What Makes a Nanobody Better Against Nucleoside 2-Deoxyribosyltransferase

The target is nucleoside 2-deoxyribosyltransferase from the bacterium Candidatus Nealsonbacteria, an enzyme of a family that moves deoxyribose from one nucleobase to another. The binder is a nanobody, a single antibody domain that usually meets its target through three loops, CDR1, CDR2 and CDR3. All structures and outcomes here are computed, not measured, and real binding may differ.

Target sequence: MKKTTIYLAGPLFGVADRHHNLLLARELERLGYAVILPQKEALKFFKDGKFDLVAVCESCLSDATKNDVVVANIDGSSADDGTSIEVGMAIFSKRNRYGSFLGQPLVICVRTDFRTASDREVGINAMFRLSDKIIEKPAYANSFEEVEKFYKELVQEIHEYILLRLGKI
Starting nanobody sequence: QVKLQESGGGLVQPGGSLRLSCASSVPISSFTSVGWYRQAPGKQRELVAGILKNGDPVYADSVKGRFTISRDDAKNTVFLQMNSLTTEDTAVYYCNAMIIRGPDPYNYWGQGTQVTVSS

Structure prediction before any mutation:
């Protein structure tokens, strides 16, 4: 039986981002998803002590357009550049049927950044509103226990939306 | 035990409107999602519209702008307002309610109501 695949788009160059990605992937995998985690997938292109960065980028764009679901972290005063490109390509591949393709990925953007857009100092770029869903779940967790609960609740919201849209896991 | 009962289907001319209702034997606020699927002859069952527990509506692309889903928690009822109907909307419409326990979805289905759009 084929598992529903999820590509995790998001920043991955700092330990906090990498840890966030690992926690999110773990909880989604516990729900039965096959998670494509770029920071792990990139190891395929590690050779002689360095990454082939072009190959990594090519792989990420392919994964962002060919999996069943993209879950994208759009936290920050502005979203990560690479994440924004991947989201844009996933939306374009679906909406315009570029390459004779009907568009596969359900594109879900997640904002856990608790800074409000109501005063216009921090917000969600309008281009992300072309995604299938934006989940806004402000993160106020201040303990390891609260962090664990936060991730379980976040992936539960993602899971509920996927099941409604795709009818299966 | 959950029971769902659809009503409001029927025959309508192109451009017309119908309003489907789904009554639940248990509070609809207890479900993870409630909504409508349809199945046309020779085709697979497909999502038409749903409402997540937080109230967020979800629509299939083919019905956006024409169909409106709503719910009345006090009446334990989900509604689908279907406007600007075309022959492509002809199908059996099924009410669905979903509960998730752990990772596992549990789906409840009504018996279905026929919607026929014909001149």
């Amino acid at each position: 039986m084929k598992k529903t695949t999820i590509y995790l788009a998001g920043p991955l160059f700092g330990v906090a981002d990498r840890h966030h990605n690992l926690l999110l992937a773990r909880e989604l995998e516990r729900l039965g998803y096959a998670v494509i985690l770029p920071q792990k997938e990139a190891l395929k292109f590690f050779k002689d002590g360095k990454f082939d960065l072009v190959a990594v980028c090519e792989s990420c764009l392919s994964d962002a357009t060919k999996n069943d679901v993209v879950v994208a972290n759009i936290d920050g005063s502005s979203a990560d550049d690479g994440t924004s490109i991947e989201v844009g390509m996933a939306i374009f591949s679906k909406r315009n049927r570029y390459g004779s393709f009907l568009g596969q990925p359900l594109v879900i953007c997640v904002r856990t950044d608790f800074r409000t857009a109501s005063d216009r100092e921090v917000g969600i770029n309008a281009m992300f509103r072309l995604s299938d869903k934006i989940i806004e779940k402000p993160a106020y967790a201040n303990s390891f226990e609260e962090v664990e609960k936060f991730y379980k609740e976040l992936v539960q919201e993602i899971h509920e939306y996927i099941l409604l849209r795709l009818g299966k896991i | 035990q959950v029971k769902l009962q659809e009503s409001g289907g029927g025959l309508v001319q192109p451009g017309g409107s119908l309003r489907l209702s789904c009554a639940s034997s248990v509070p609809i606020s207890s479900f993870t999602s409630v909504g409508w699927y349809r199945q046309a002859p020779g085709k697979q069952r497909e999502l038409v519209a749903g409402i997540l527990k937080n109230g967020d509506p979800v629509y299939a692309d083919s019905v956006k702008g024409r169909f409106t889903i709503s719910r009345d928690d006090a009446k334990n009822t989900v509604f689908l307002q279907m406007n600007s109907l075309t022959t492509e909307d002809t199908a059996v419409y099924y009410c669905n309610a979903m509960i998730i326990r752990g990772p596992d979805p549990y789906n409840y289905w009504g018996q279905g109501t026929q919607v026929t759009v014909s001149s």

Numbering simply counts along each chain as shown, so it differs from the usual antibody schemes. The target site is mostly helical. Its core is a helix carrying Gln156, Glu157, His159, Glu160, Tyr161, Leu163, Leu164 and Arg165, with Leu31 on another helix and Asp132 and Lys133 close by. It therefore offers greasy leucines, acidic glutamates and a few positive charges.

In the starting model, the nanobody's Thr32 (CDR1) packs against target Glu160. In CDR2, Leu52 lies on Glu160 and Leu164, Asp56 forms a salt bridge with Lys133, and Val58 covers Tyr161, Leu164 and Arg165. In CDR3, Met98, Ile100 and Pro105 all pack on Leu163, with Ile100 also reaching His159 and Glu160, while Pro103 packs on Leu31 and its backbone hydrogen-bonds to His159. From the framework, Leu47 packs on Leu164 and Arg165, and the Tyr37 side chain hydrogen-bonds to the backbone of Leu164. This design is the first reference; each round changes the current reference, which is replaced only by a variant predicted to be better.

What happens when CDR2 gains a greasy side chain through the mutation Gly50Leu?
Result: The mutation is predicted to diminish binding greatly, and the reference stays. Gly50 has only a slight contact with target Leu164. With leucine there, the model finds no dependable placement, so no new contacts can be read. Leucine is far larger than glycine, and crowding is a likely reason.

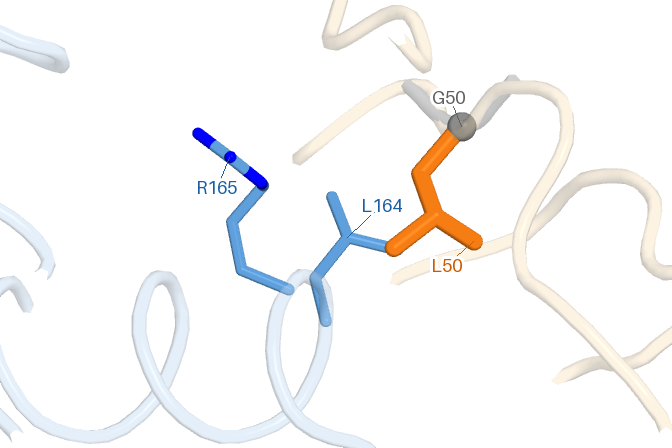
Gly50Leu laid onto the earlier design's pose, with the old side chain gray, the new one orange and target residues Leu164 and Arg165 blue. In every panel, a dashed line is a polar contact in that particular model; the discussion ignores those that don't recur across predictions.

What do two CDR2 mutations, Lys53Arg and Val58Ala, do together?
Result: The pair comes out ahead in the prediction and becomes the new reference. Residue 53 has no steady target contact as either lysine or arginine, and both are positively charged. Val58 packs on target Tyr161, Leu164 and Arg165, whereas the smaller Ala58 only grazes them. Lost packing does not explain a gain, and the pair cannot show which mutation matters.

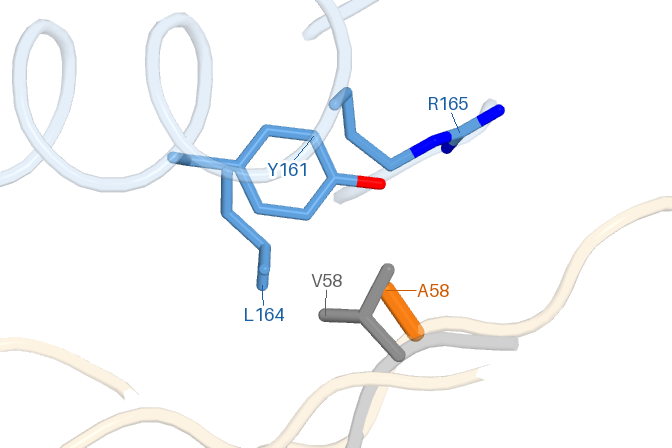
Val58Ala beside target residues Tyr161, Leu164 and Arg165.

Does an aromatic ring suit CDR2 position 52, as in Leu52Phe?
Result: Predicted affinity is lower, though not drastically, and the reference is kept. Leu52 packs on target Glu160 and Leu164; Phe52 keeps both and adds Tyr161. Elsewhere, the nanobody's Asp61 comes near target Asp132, placing two negative charges close together. The bulkier, flatter ring may simply fit less well than leucine, despite touching more.

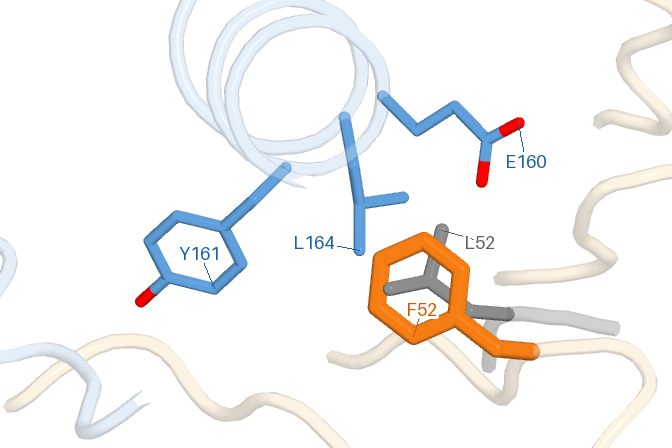
Leu52Phe beside target residues Glu160, Tyr161 and Leu164.

How does the reference respond to Gly50Glu in CDR2 combined with Ile100Val in CDR3?
Result: This double mutation is expected to hurt binding badly, so the reference is unchanged. Gly50 barely meets target Leu164, while Ile100 packs on Glu160 and Leu163. The variant has no reliable modelled pose, so the fate of those contacts is unknown. Glutamate brings both bulk and negative charge next to a leucine, a plausible problem, but the pair alone cannot assign blame.

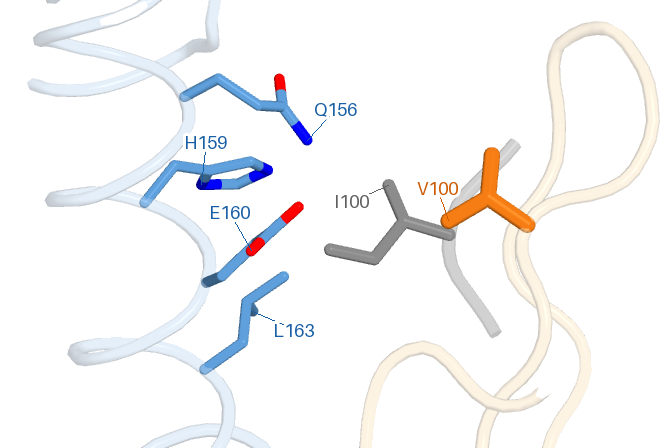
Ile100Val, from the double mutation, laid onto the earlier design's pose near target residues Gln156, His159, Glu160 and Leu163.

Can CDR1 and CDR2 both take more polar groups, with Ser33Asp and Leu52Tyr?
Result: The prediction puts this variant far behind, and the reference remains. Ser33 lightly touches target Leu164, and Leu52 packs on Glu160 and Leu164. The model cannot place the mutant with confidence. Aspartate adds negative charge near a helix that already carries Glu157 and Glu160, which may be unfavorable, but either mutation could be responsible.

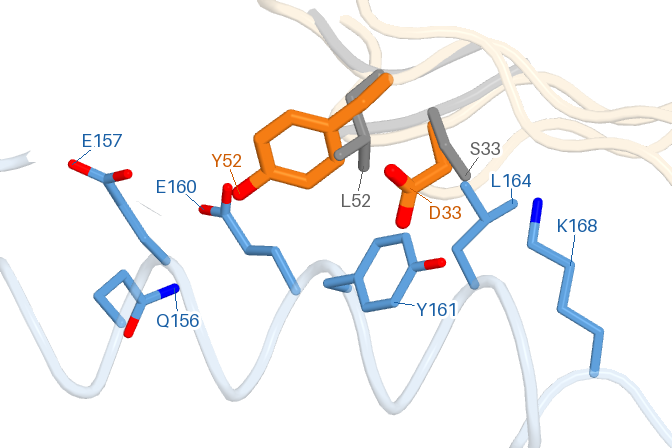
Ser33Asp and Leu52Tyr laid onto the earlier design's pose near target residues Gln156, Glu157, Glu160, Tyr161, Leu164 and Lys168.

What follows from Thr32His in CDR1 together with Asn96Glu in CDR3?
Result: Binding is predicted to be much impaired, and the reference stands. Thr32 packs on target Glu160; Asn96 has no steady contact with the target. The double mutant yields no trustworthy pose. Histidine is larger than threonine and glutamate adds a charge, but the contacts do not show which change does the damage.

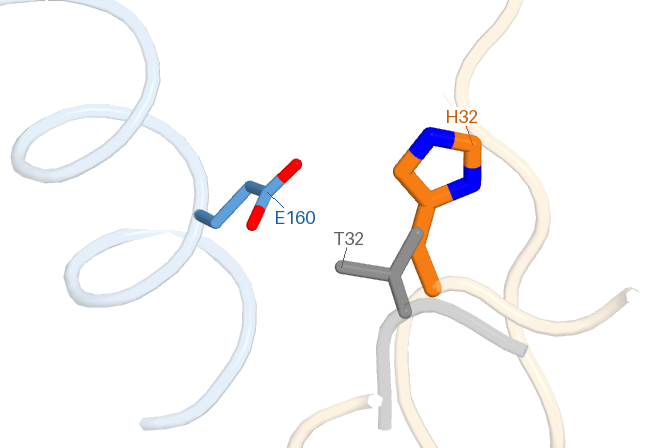
Thr32His beside target residue Glu160.

Is CDR2 tolerant of two modest swaps, Asp56Glu and Ala58Ser?
Result: It is not, according to the prediction: the variant falls far behind and the reference holds. Glu56 still makes the salt bridge to target Lys133, and Ser58, like Ala58, only brushes Tyr161, Leu164 and Arg165. Yet the whole pose shifts, and Leu52 no longer packs on Glu160. Glutamate's longer side chain may contribute to the shift, but serine's part cannot be separated out.

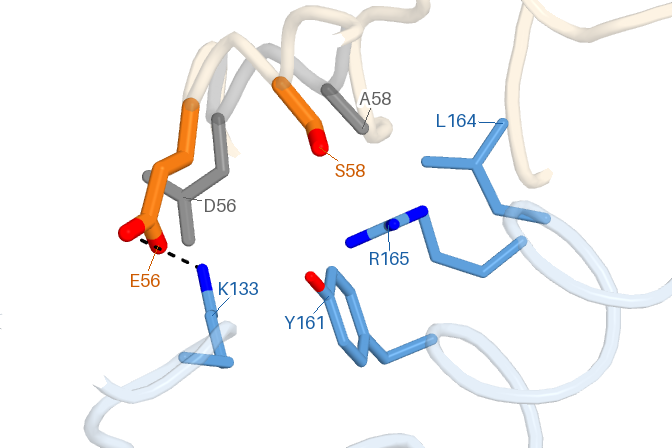
Asp56Glu and Ala58Ser beside target residues Lys133, Tyr161, Leu164 and Arg165.

Could CDR1 gain from a rigid residue, through Ser33Pro?
Result: The mutation is predicted to impair binding severely, leaving the reference as it was. Ser33 barely meets target Leu164, while Pro33 packs on both Leu163 and Leu164. That local gain comes with a shifted pose, and Pro103 loses its backbone hydrogen bond to His159. Proline's bulk and rigidity may be what disturbs the fit.

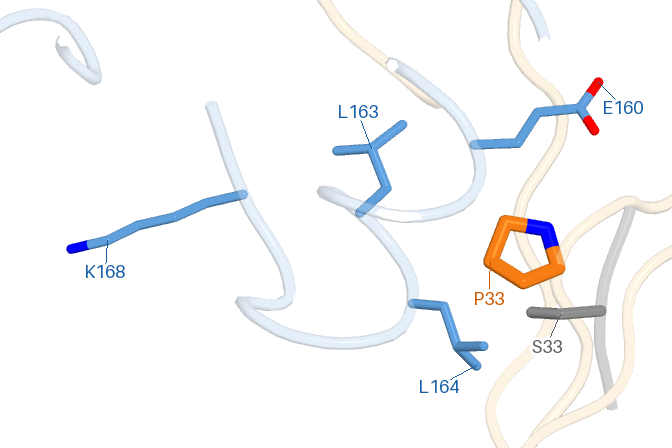
Ser33Pro beside target residues Glu160, Leu163, Leu164 and Lys168.

What if Thr32Val in CDR1 is joined by Asp56Glu in CDR2?
Result: A large drop in affinity is predicted, and the reference carries on. In the reference, Thr32 packs on target Glu160 and Asp56 pairs with Lys133. The mutant has no dependable pose. Valine is close to threonine in size but lacks its polar hydroxyl, which may matter beside a charged glutamate; the accompanying Glu56 keeps this uncertain.

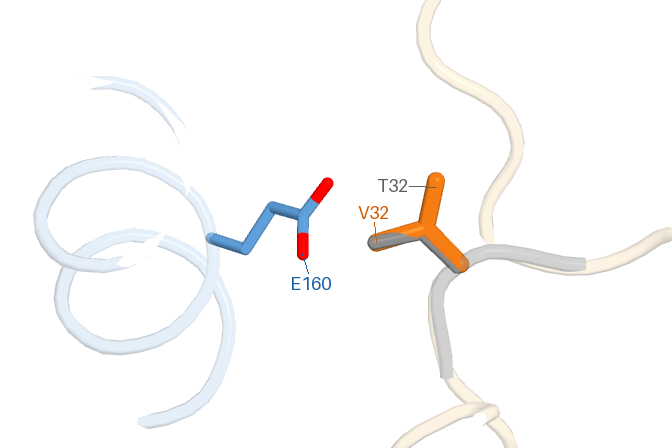
Thr32Val laid onto the earlier design's pose near target residue Glu160.

How does Asp56Glu fare when paired with Met98Asp in CDR3?
Result: It is expected to hurt binding heavily, so the reference is retained. Met98 packs on target Leu163, and Asp56 holds the salt bridge to Lys133. Neither contact can be traced in the mutant, whose placement is unreliable. Replacing greasy methionine with charged aspartate beside a leucine is a likely fault, though Glu56 changes at the same time.

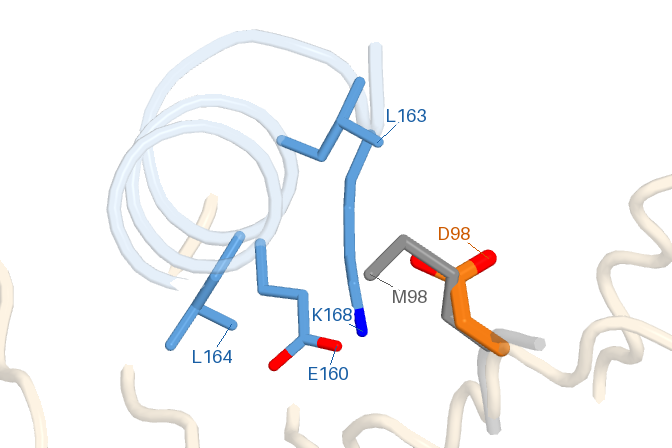
Met98Asp laid onto the earlier design's pose near target residues Glu160, Leu163, Leu164 and Lys168.

Do neighboring CDR3 mutations, Met98Ile and Ile99Asn, work better?
Result: The pair comes out far behind in the prediction, with no change of reference. Met98 packs on target Leu163, whereas Ile99 has no steady target contact. Again no pose can be trusted. Isoleucine is still greasy but is branched and shorter than methionine, so it may fill the space differently; swapping greasy Ile99 for polar asparagine could equally matter.

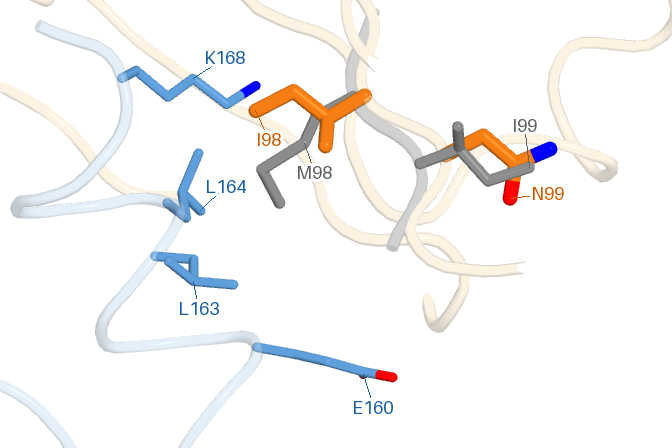
Met98Ile and Ile99Asn laid onto the earlier design's pose near target residues Glu160, Leu163, Leu164 and Lys168.

What does a large ring in CDR1 do alongside a reversed charge in CDR2, as in Ser33Trp with Asp56Arg?
Result: Predicted affinity is much lower, and the reference keeps its place. Ser33 only touches target Leu164 lightly, while Asp56 bridges to Lys133. The mutant cannot be placed reliably. Arginine would set positive charge against positive Lys133, a probable penalty, and tryptophan is much bulkier than serine; the result does not separate the two.

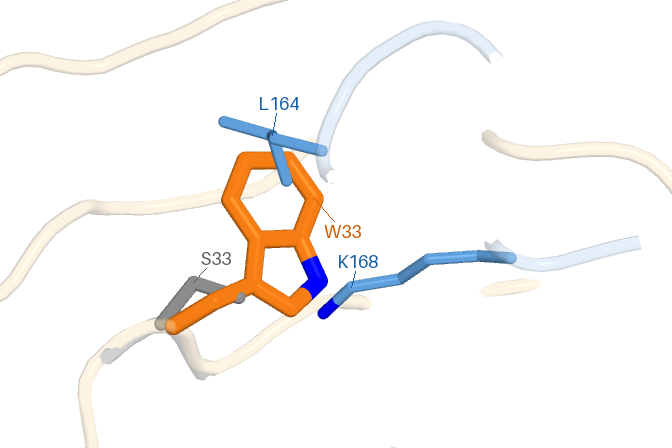
Ser33Trp laid onto the earlier design's pose near target residues Leu164 and Lys168.

Will polar replacements be accepted at two loops, with Gly50Asp in CDR2 and Pro103Ser in CDR3?
Result: The model expects a steep loss of binding, and the reference does not move. Gly50 slightly touches target Leu164. Pro103 packs on Leu31, and its backbone hydrogen-bonds to His159. No confident arrangement emerges for the mutant. Serine offers less greasy surface to Leu31 and aspartate adds bulk and charge, so either may contribute.

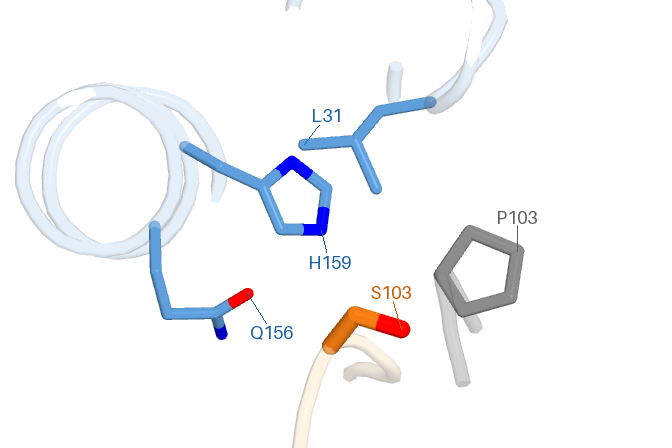
Pro103Ser beside target residues Leu31, Gln156 and His159.

What does Pro103Asp do on its own in CDR3?
Result: This single mutation is predicted to diminish binding greatly, so the reference persists. Pro103 supplies packing on target Leu31 and a backbone hydrogen bond to His159, and neither can be confirmed once aspartate is present, because the pose is uncertain. A charged side chain is a poor match for greasy Leu31, which is the likeliest reason.

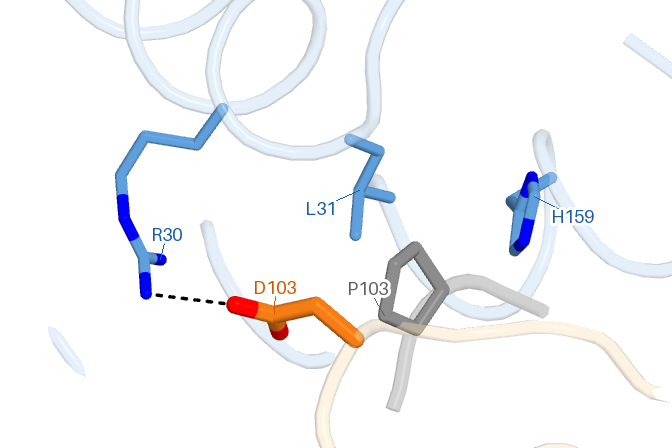
Pro103Asp beside target residues Arg30, Leu31 and His159.

Can CDR3 be trimmed at two greasy positions, with Met98Val and Ile100Ala?
Result: Binding is predicted to suffer badly, and the reference is untouched. Met98 packs on target Leu163, and Ile100 on Glu160 and Leu163. The variant gives no reliable pose. Both replacements remain greasy but are smaller, so together they may leave Leu163 poorly covered; their separate effects are unknown.

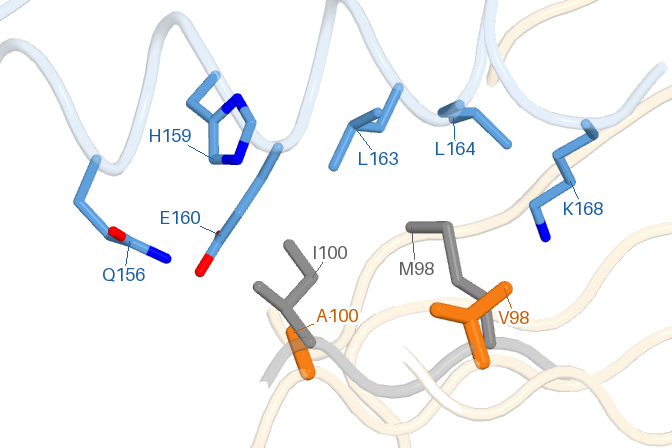
Met98Val and Ile100Ala laid onto the earlier design's pose near target residues Gln156, His159, Glu160, Leu163, Leu164 and Lys168.

Is a long, positive side chain welcome in CDR2, with Gly50Arg?
Result: The prediction is strongly unfavorable, and the reference stays. Glycine's faint contact with target Leu164 gives way to a model with no settled pose. Arginine is large as well as charged, and its size alone could disturb this spot.

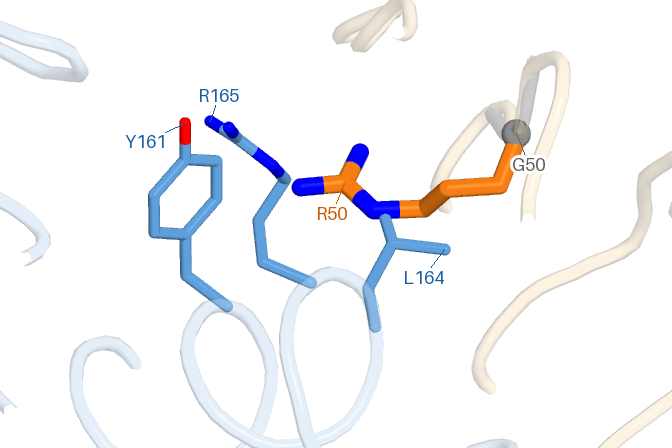
Gly50Arg laid onto the earlier design's pose near target residues Tyr161, Leu164 and Arg165.

How does Ile100Val behave in CDR3 without a partner mutation?
Result: It is predicted to improve binding and becomes the new reference. Val100 keeps Ile100's packing on target Glu160 and Leu163. Around it, Met98 now also packs on Leu164, and the Gly102 backbone hydrogen-bonds to Gln156, although the nanobody's Asp61 sits near like-charged Asp132. The slightly smaller valine may let the loop settle closer. This also suggests that Gly50Glu, not Ile100Val, spoils the earlier pair.

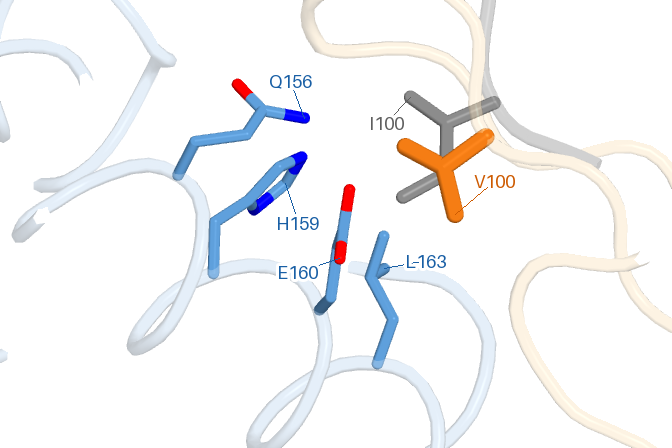
Ile100Val beside target residues Gln156, His159, Glu160 and Leu163.

This last reference is the overall best. It carries Lys53Arg, Val58Ala and Ile100Val, and its predicted affinity is far higher than that of the starting design, with moderate confidence in the modelled interface.

Final nanobody sequence: QVKLQESGGGLVQPGGSLRLSCASSVPISSFTSVGWYRQAPGKQRELVAGILRNGDPAYADSVKGRFTISRDDAKNTVFLQMNSLTTEDTAVYYCNAMIVRGPDPYNYWGQGTQVTVSS

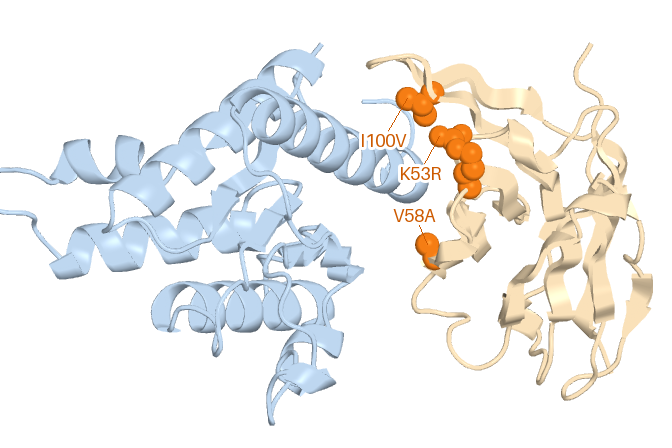
The whole final complex, with the target pale blue, the nanobody pale orange and the side chains that differ from the start shown as orange spheres.

What does this target want from a binder? The predictions favor greasy side chains over the helix leucines. At position 52, leucine is favored over phenylalanine, and tyrosine is tried only in a failing pair. Met98 covers Leu163 and Leu164; aspartate, isoleucine and valine all do badly there, but always with a second mutation. At position 100, valine is favored over isoleucine, while alanine is tested only alongside a change at Met98. Pro103 suits Leu31: aspartate fails alone, and serine fails in a pair.

Small residues matter where space seems tight. Gly50 is the clearest case, since leucine and arginine each fail alone and both acidic replacements fail in pairs. Ser33 is also best left small: proline fails alone even though it adds contacts, and aspartate and tryptophan fail in pairs. Ala58 arrives in a favorable pair with Arg53, so its own value is unproven.

For charge, the predictions favor a negative residue facing target Lys133. Asp56 fills that role; glutamate can keep the salt bridge, yet every variant containing it does poorly, always with another change present. Thr32 beside Glu160 is likewise best kept, with the same doubt. By these predictions, the things to avoid are bulk at position 50, charge against the leucines, and the assumption that more contacts must mean higher predicted affinity.